The target is a RidA family protein.

Target sequence: MTMPIPSNPPTVSPPVGAYSHVVQVKAGSDLFYIAGQVGLTPEGVLPASLEEQAEQAFANIARILTAEGMTAANLVKLNLYIVMGHPAATVRAARIKALGADIKAASTLVYVPQLVEPKYLVEVEAVAAR

Starting nanobody, numbered sequentially along the chain: QVQLQESGGGLVQAGGSLRLSCAASGSISRINLMGWYRQAPGKEREFVATILSDGSPYYADSVKGRFTISRDNAKNTVYLQMNSLKPEDTAVYYCAVEGESSSDPWGAYDYWGQGTQVTVSS

Co-folded model of the target and the binder:
Amino acid sequence: MTMPIPSNPPTVSPPVGAYSHVVQVKAGSDLFYIAGQVGLTPEGVLPASLEEQAEQAFANIARILTAEGMTAANLVKLNLYIVMGHPAATVRAARIKALGADIKAASTLVYVPQLVEPKYLVEVEAVAAR
Amino acid sequence: QVQLQESGGGLVQAGGSLRLSCAASGSISRINLMGWYRQAPGKEREFVATILSDGSPYYADSVKGRFTISRDNAKNTVYLQMNSLKPEDTAVYYCAVEGESSSDPWGAYDYWGQGTQVTVSS
């Protein structure tokens, strides 16, 4: 098992949040591309609130990691998509609850006009390695 | 504009305790996350602890069981009780606050204090 290696080159300004600028995956690792997760429960239910959808989306990431024998420490990249008009702080709080506060994955967060269905307020995709 | 005022740093012997405080003031309508980061000489800034508005605390593995974070939402103040201090805890400790904004997705998500020195002697 080879863990991803996070780093922050000193020639770039320090990260402004809980992430790393670069995550190296060494040769011989297995790569896992995790499809975008919305706030659907295992039963297919979508909570109405941003907070609940974000918590469920990150919990879905955590459940996928566990099914593949990994934890949040195996995350290489997170991409977060939030519908405009909704607070990023709520989504970051949900990430902390589900994945922990000291995430070192490379991360991108953007606001979008709409996800594929208007009722989806947040979507999270990921790459992991072991 | 958010202004962070840190206090409580200093010199302490290994095994000792310190309590850091940080008050946030200024034009912030809601504070979602308050926390502490630290940076030792020649090292990257690292996460220490954070606390959500509902009081839920989260810690780096290196400080779990020794440090306790708390907050007073009425005073917009975060505290870090540091017990059983070790020489490796020596660092400048920074208060950090993350506000909420739905109208400026590219604005500042983090506000940082100037830092307070903690030195743990063996």

All structures and binding effects described here are computed estimates that have not been tested by experiment.

## Candidate 1

Problem: How do S101L and Y109V, made together in the binder's CDR3, affect binding?

Solution: Predicted binding is reduced, so the starting design remains the baseline. Neither Ser101 nor Tyr109 has a steady partner on the target, yet with two aliphatic replacements the nanobody cannot be placed reliably. The contacts do not explain the loss, and neither substitution can be blamed alone.

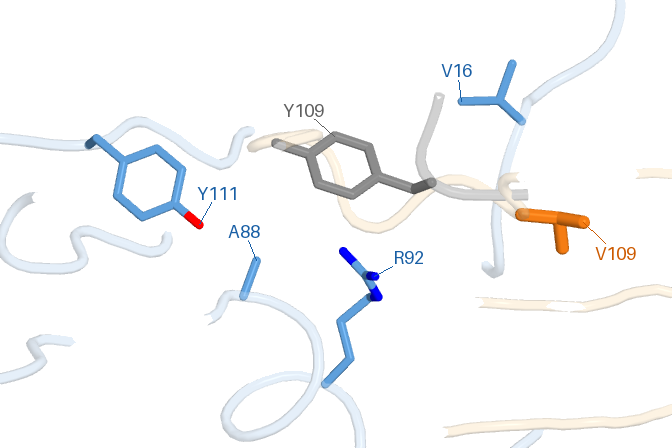
Y109V is overlaid on the earlier pose near target Val16, Ala88, Arg92 and Tyr111, with the old side chain gray, the new one orange and target residues blue. These views use one predicted model apiece and draw its polar contacts as dashes; the text follows the consensus of the predictions, so the two can differ.

## Candidate 2

Problem: What would you expect from L52A in CDR2?

Solution: Expect much weaker binding; the baseline stays. Binder Leu52 rests against Lys97 in a target helix, whereas the alanine variant has no dependable placement. Lysine's long hydrocarbon stem offers a nonpolar surface, which a lone methyl group is probably too short to cover.

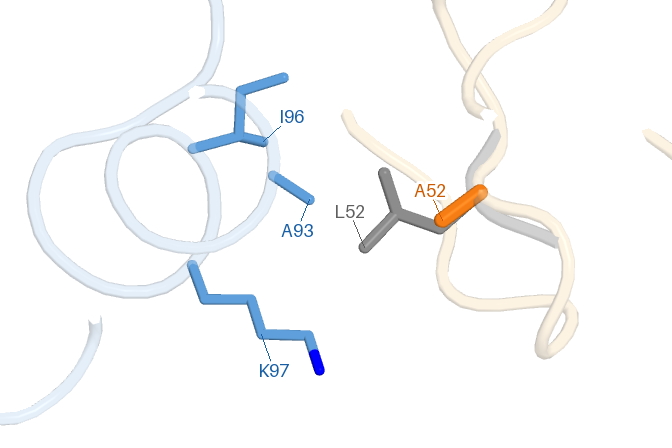
L52A is overlaid on the earlier pose beside target Ala93, Ile96 and Lys97.

## Candidate 3

Problem: Would Y58M, also in CDR2, be preferred over the baseline?

Solution: No, the baseline is predicted to bind far better. Binder Tyr58 lies across target Ile96, Lys97 and Ala101, and with methionine the complex becomes uncertain. A flexible chain may be a poor replacement for a broad, rigid ring spanning helix and loop.

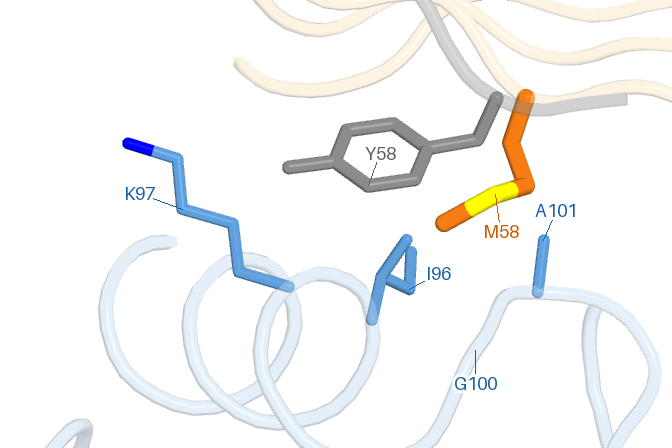
Y58M is shown with target Ile96, Lys97 and Ala101.

## Candidate 4

Problem: Is S102T in CDR3 a gain, a loss or neutral for binding?

Solution: A large predicted loss, so serine stays. Binder Ser102 only grazes Gly85 and Pro87 in a target loop, and the threonine variant finds no convincing fit. Its branched side chain might disturb the shape of CDR3, but such faint contacts do not account for the size of the loss.

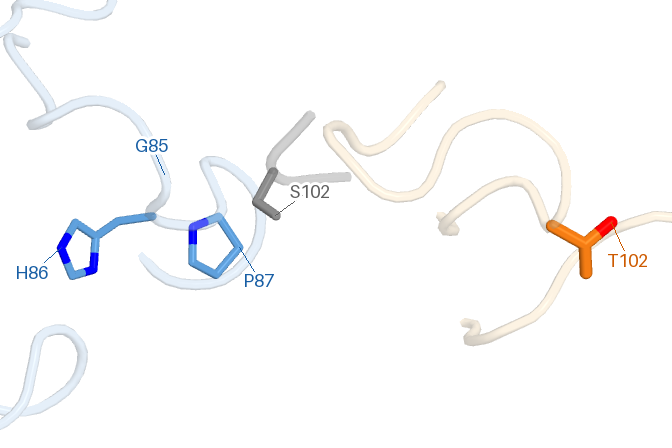
S102T is superimposed on the earlier pose near target Gly85, His86 and Pro87.

## Candidate 5

Problem: Could you say whether S102N, at the same position, is favourable?

Solution: It is predicted to be unfavourable and is dropped. Serine's light touch on target Gly85 and Pro87 again gives way to an uncertain arrangement. Both replacements are polar and larger than serine, which suggests that small size matters here.

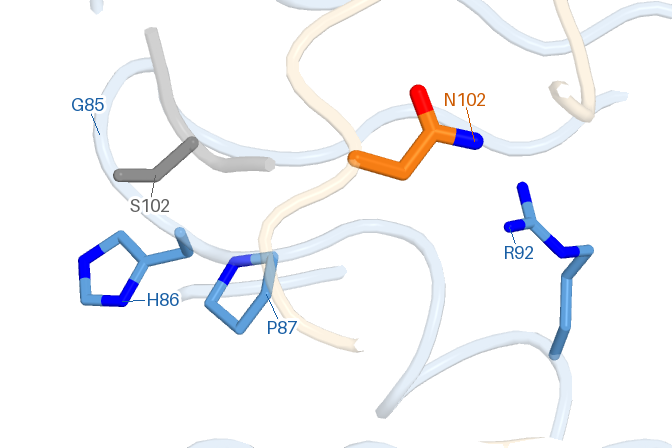
S102N is overlaid on the earlier pose near target Gly85, His86, Pro87 and Arg92.

## Candidate 6

Problem: Summarise the effect of combining N32I in CDR1 with G107D in CDR3.

Solution: Predicted binding is enhanced, and both substitutions enter the baseline. Binder Asn32 touches target Ala89 and hydrogen-bonds to its backbone; Ile32 gives up the bond but keeps the packing. Binder Leu33 also gains contact with target Ala93, and binder Thr50 with target Ile96.

A nonpolar side chain plausibly suits this alanine-rich helix. Binder position 107 has no lasting contact as glycine or aspartate, but it could act through loop shape, so the credit belongs to the pair.

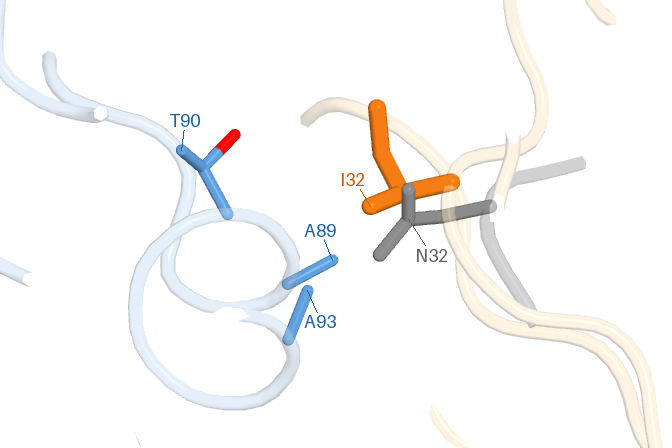
N32I is shown beside target Ala89, Thr90 and Ala93.

## Candidate 7

Problem: What should happen if D54H is introduced into CDR2?

Solution: Expect far weaker binding; aspartate is retained. Binder Asp54 forms a salt bridge with target Lys97, while the histidine variant has no well-defined binding mode. Histidine is bulkier and mostly uncharged at neutral pH, so losing the charge pair is the likely cause.

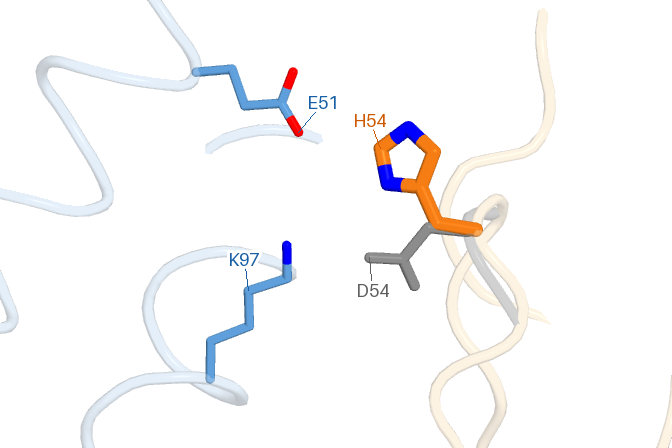
D54H is laid onto the earlier pose with target Glu51 and Lys97.

## Candidate 8

Problem: Would I32L in CDR1 engage the target better than the baseline does?

Solution: No, the baseline is modelled to bind much better. Binder Ile32 sits against target Ala89, but with leucine the nanobody's position is unresolved. These side chains are similarly hydrophobic isomers, so shape probably decides the matter: isoleucine branches one carbon closer to the backbone.

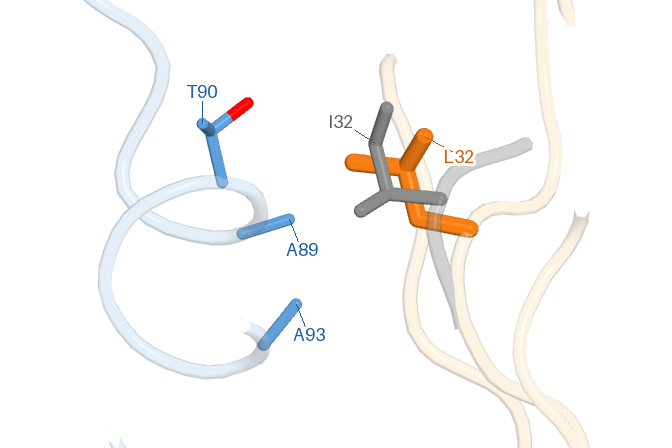
I32L is shown with target Ala89, Thr90 and Ala93.

## Candidate 9

Problem: Label I32L combined with Y109F in CDR3 as gain, loss or neutral.

Solution: A large computed loss, and neither is kept. Leucine again replaces the isoleucine that meets target Ala89, while binder Tyr109, which has no steady partner, loses its hydroxyl. No trustworthy complex emerges. I32L alone fares very poorly, so this says little about Y109F.

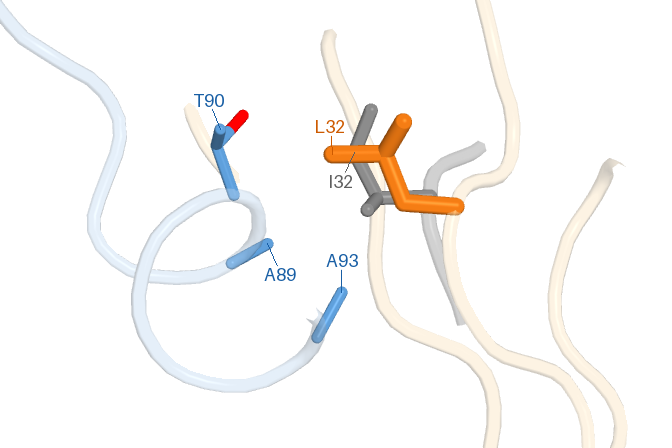
The I32L substitution of this pair appears beside target Ala89, Thr90 and Ala93.

## Candidate 10

Problem: Is E98D in CDR3 a favourable change?

Solution: Yes, it is predicted to be favourable and joins the baseline. Binder Glu98 makes a salt bridge with target Arg92. Asp98 preserves that bridge and also nestles against target Ala89, while binder Ile32 picks up target Thr90. One methylene shorter, aspartate may let the helix sit more snugly without sacrificing the charge pair.

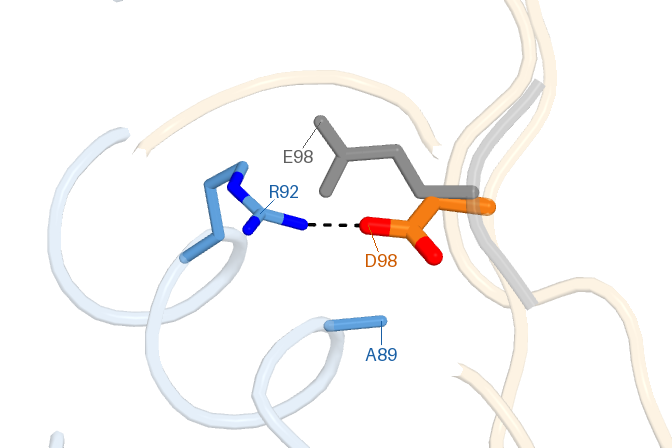
E98D is shown with target Ala89 and Arg92.

## Candidate 11

Problem: What is the consequence of D54H on this updated baseline?

Solution: Predicted binding is greatly reduced, and Asp54 stays in CDR2. The substitution again removes the acidic partner of target Lys97 and leaves the binding mode in doubt. The improvement in CDR3 apparently cannot make up for this salt bridge.

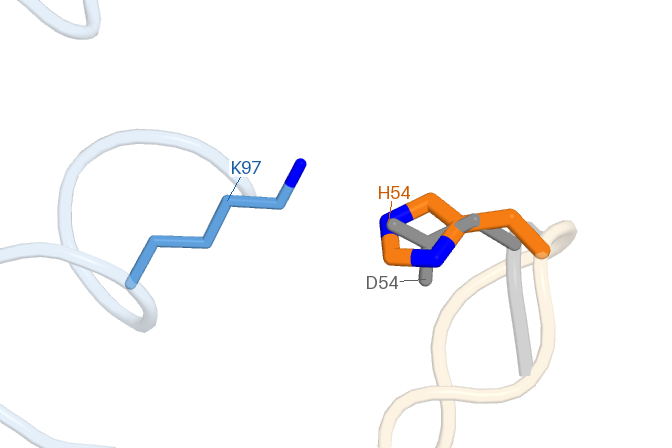
D54H is superimposed on the earlier pose beside target Lys97.

## Candidate 12

Problem: What would you expect from L33F in CDR1 together with Y109Q in CDR3?

Solution: Expect much weaker binding; both are discarded. Binder Leu33 fits against target Arg92, Ala93 and Ile96, while binder Tyr109 just brushes target Val16. The variant cannot be positioned with confidence. A phenyl ring may crowd the helix, though its effect cannot be separated from that of glutamine.

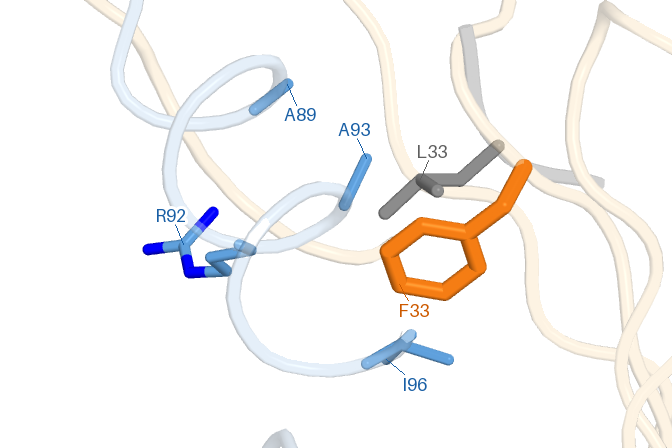
L33F is shown among target Ala89, Arg92, Ala93 and Ile96.

## Candidate 13

Problem: Would D98G in CDR3 be preferred over the baseline?

Solution: No, the baseline is predicted to bind better. Gly98 loses aspartate's salt bridge to target Arg92 and retains only a faint touch on target Ala89. Binder Asp110 pairs with the arginine instead, which may soften the loss but seemingly does not replace the combined charge and packing of Asp98.

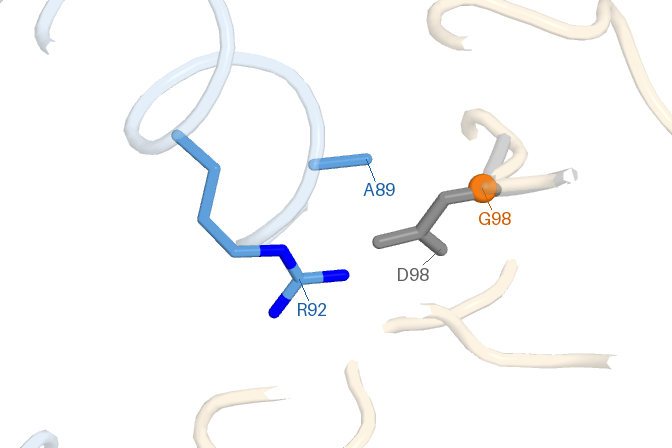
D98G appears next to target Ala89 and Arg92.

## Candidate 14

Problem: Does G99S in CDR3 count as gain, loss or neutral?

Solution: A predicted loss, so glycine remains. Both residues only skim target Ala89, and the contacts offer no explanation. Glycine allows backbone angles that are costly for other residues, and the loop may rely on that freedom.

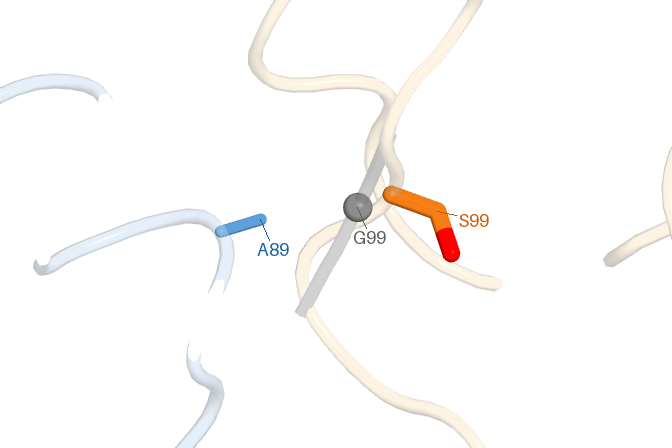
G99S is shown beside target Ala89.

## Candidate 15

Problem: Could you say whether D98V with A108W, both in CDR3, favours binding?

Solution: The pair is predicted to be very unfavourable and is dropped. Binder Asp98 contacts target Ala89 and pairs with target Arg92, while binder Ala108 touches target Val16 and makes a backbone hydrogen bond to the same arginine. The variant has no reliable placement. Valine removes the charge and tryptophan adds considerable bulk, so either could disrupt this region.

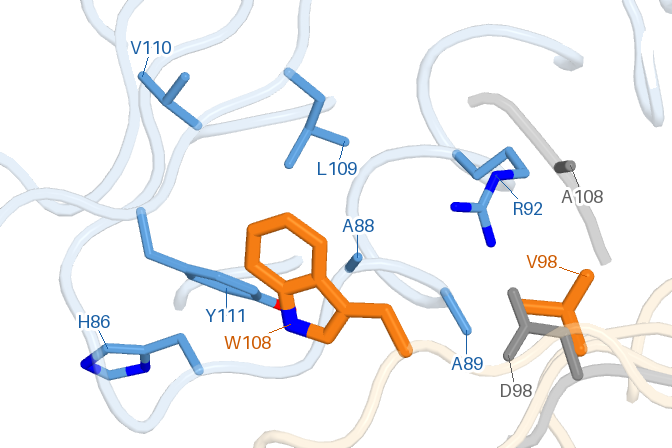
D98V and A108W are overlaid on the earlier pose near target residues including Ala89, Arg92 and Tyr111.

## Candidate 16

Problem: Summarise the binding consequence of L33I in CDR1 plus D98K in CDR3.

Solution: Computed binding falls sharply, and the baseline stands. There, binder Leu33 meets target Arg92, Ala93 and Ile96, and binder Asp98 meets target Ala89 and Arg92; the variant's geometry is too uncertain to assign contacts. Lysine plausibly repels the arginine that aspartate attracts, although this pair alone cannot show which substitution is responsible.

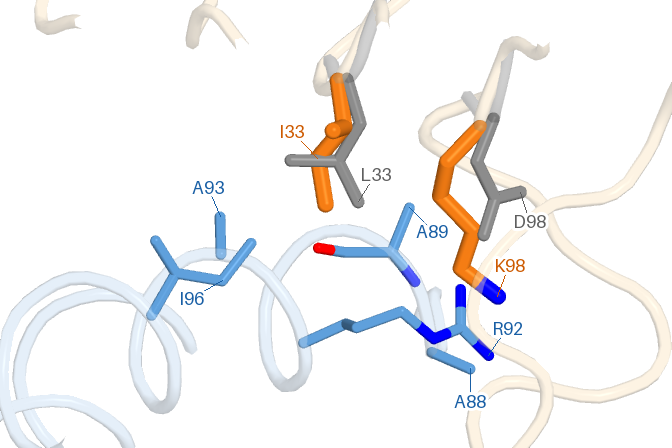
L33I and D98K are laid onto the earlier pose near target Ala89, Arg92, Ala93 and Ile96.

## Candidate 17

Problem: What do you expect from Y58R in CDR2?

Solution: Expect far weaker binding; tyrosine is kept. In this baseline, binder Tyr58 covers target Ile96 and Ala101, and the arginine variant yields no credible fit. A positive charge probably suits this nonpolar patch poorly. Since uncharged methionine also fares badly, the missing ring may be the common cause.

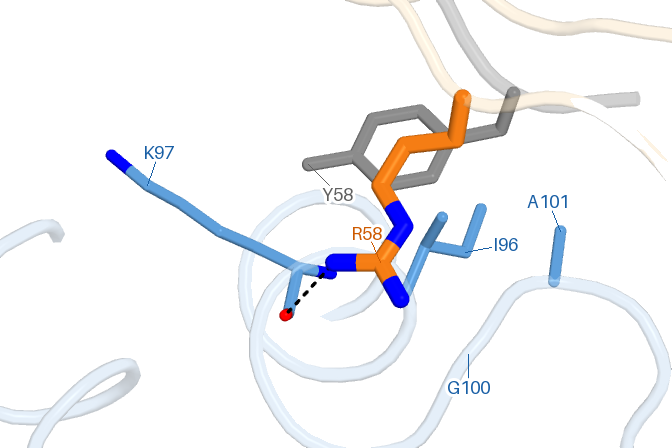
Y58R is shown with target Ile96, Lys97 and Ala101.

## Candidate 18

Problem: Would L33I alone, in CDR1, be preferred over the baseline?

Solution: Yes, it is predicted to bind better and is carried forward. Like leucine, Ile33 lies against target Arg92, Ala93 and Ile96. Elsewhere, binder Trp106 gains contact with target Gly85 and Tyr111, while binder Glu44 loses its packing against target Asn8. The different branching may subtly reseat the nanobody. This result also points to D98K as the damaging substitution in candidate 16.

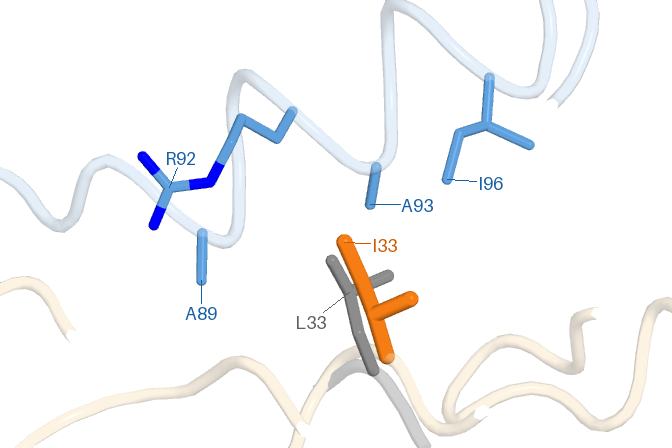
L33I is shown among target Ala89, Arg92, Ala93 and Ile96.

## What the predictions favour

The best design overall is candidate 18, which carries N32I, L33I, E98D and G107D. It has a confidently modelled interface and is predicted to bind far better than the starting nanobody.

Final sequence: QVQLQESGGGLVQAGGSLRLSCAASGSISRIIIMGWYRQAPGKEREFVATILSDGSPYYADSVKGRFTISRDNAKNTVYLQMNSLKPEDTAVYYCAVDGESSSDPWDAYDYWGQGTQVTVSS

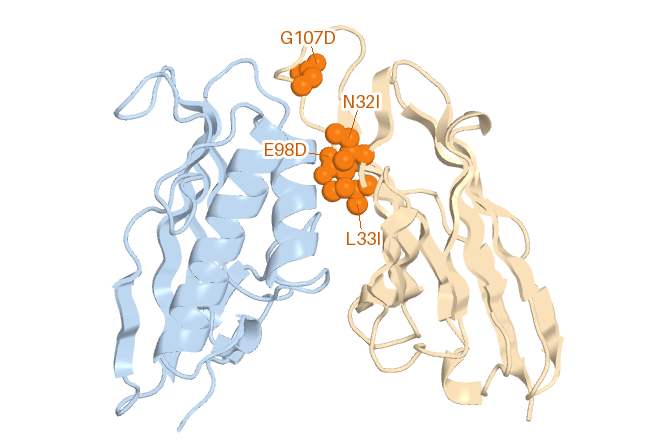
The whole final complex is shown with the target pale blue, the binder pale orange and the side chains that differ from the start as orange spheres.

The predictions favour closely fitted nonpolar side chains along the target's helical surface from Ala89 to Lys97. In CDR1, isoleucine is preferred to leucine at both positions tried: Ile32 meets target Ala89 and Thr90, and Ile33 meets target Arg92, Ala93 and Ile96. In CDR2, Leu52 and the aromatic Tyr58 both cover target Ile96 and Lys97.

Acidic residues are favoured opposite the positive charges on this surface. Binder Asp54 pairs with target Lys97, and binder Asp98, preferred to the longer glutamate, pairs with target Arg92.

Around this core are contacts whose importance no substitution tests. Binder Trp106 lies against target Met84, Gly85 and Tyr111, binder Glu100 against target Pro87, and binder Asp110 and Trp112 against target Val16. From the framework, Phe47 meets target Ala101 and Asp102, and Glu44 hydrogen-bonds to target Asn8.

On the binder, the predictions argue against removing either salt-bridging aspartate, shortening Leu52, trading the ring of Tyr58 for a flexible chain, or enlarging Gly99 or Ser102. They favour keeping the charge pairs intact while refining side-chain length and branching against the helix.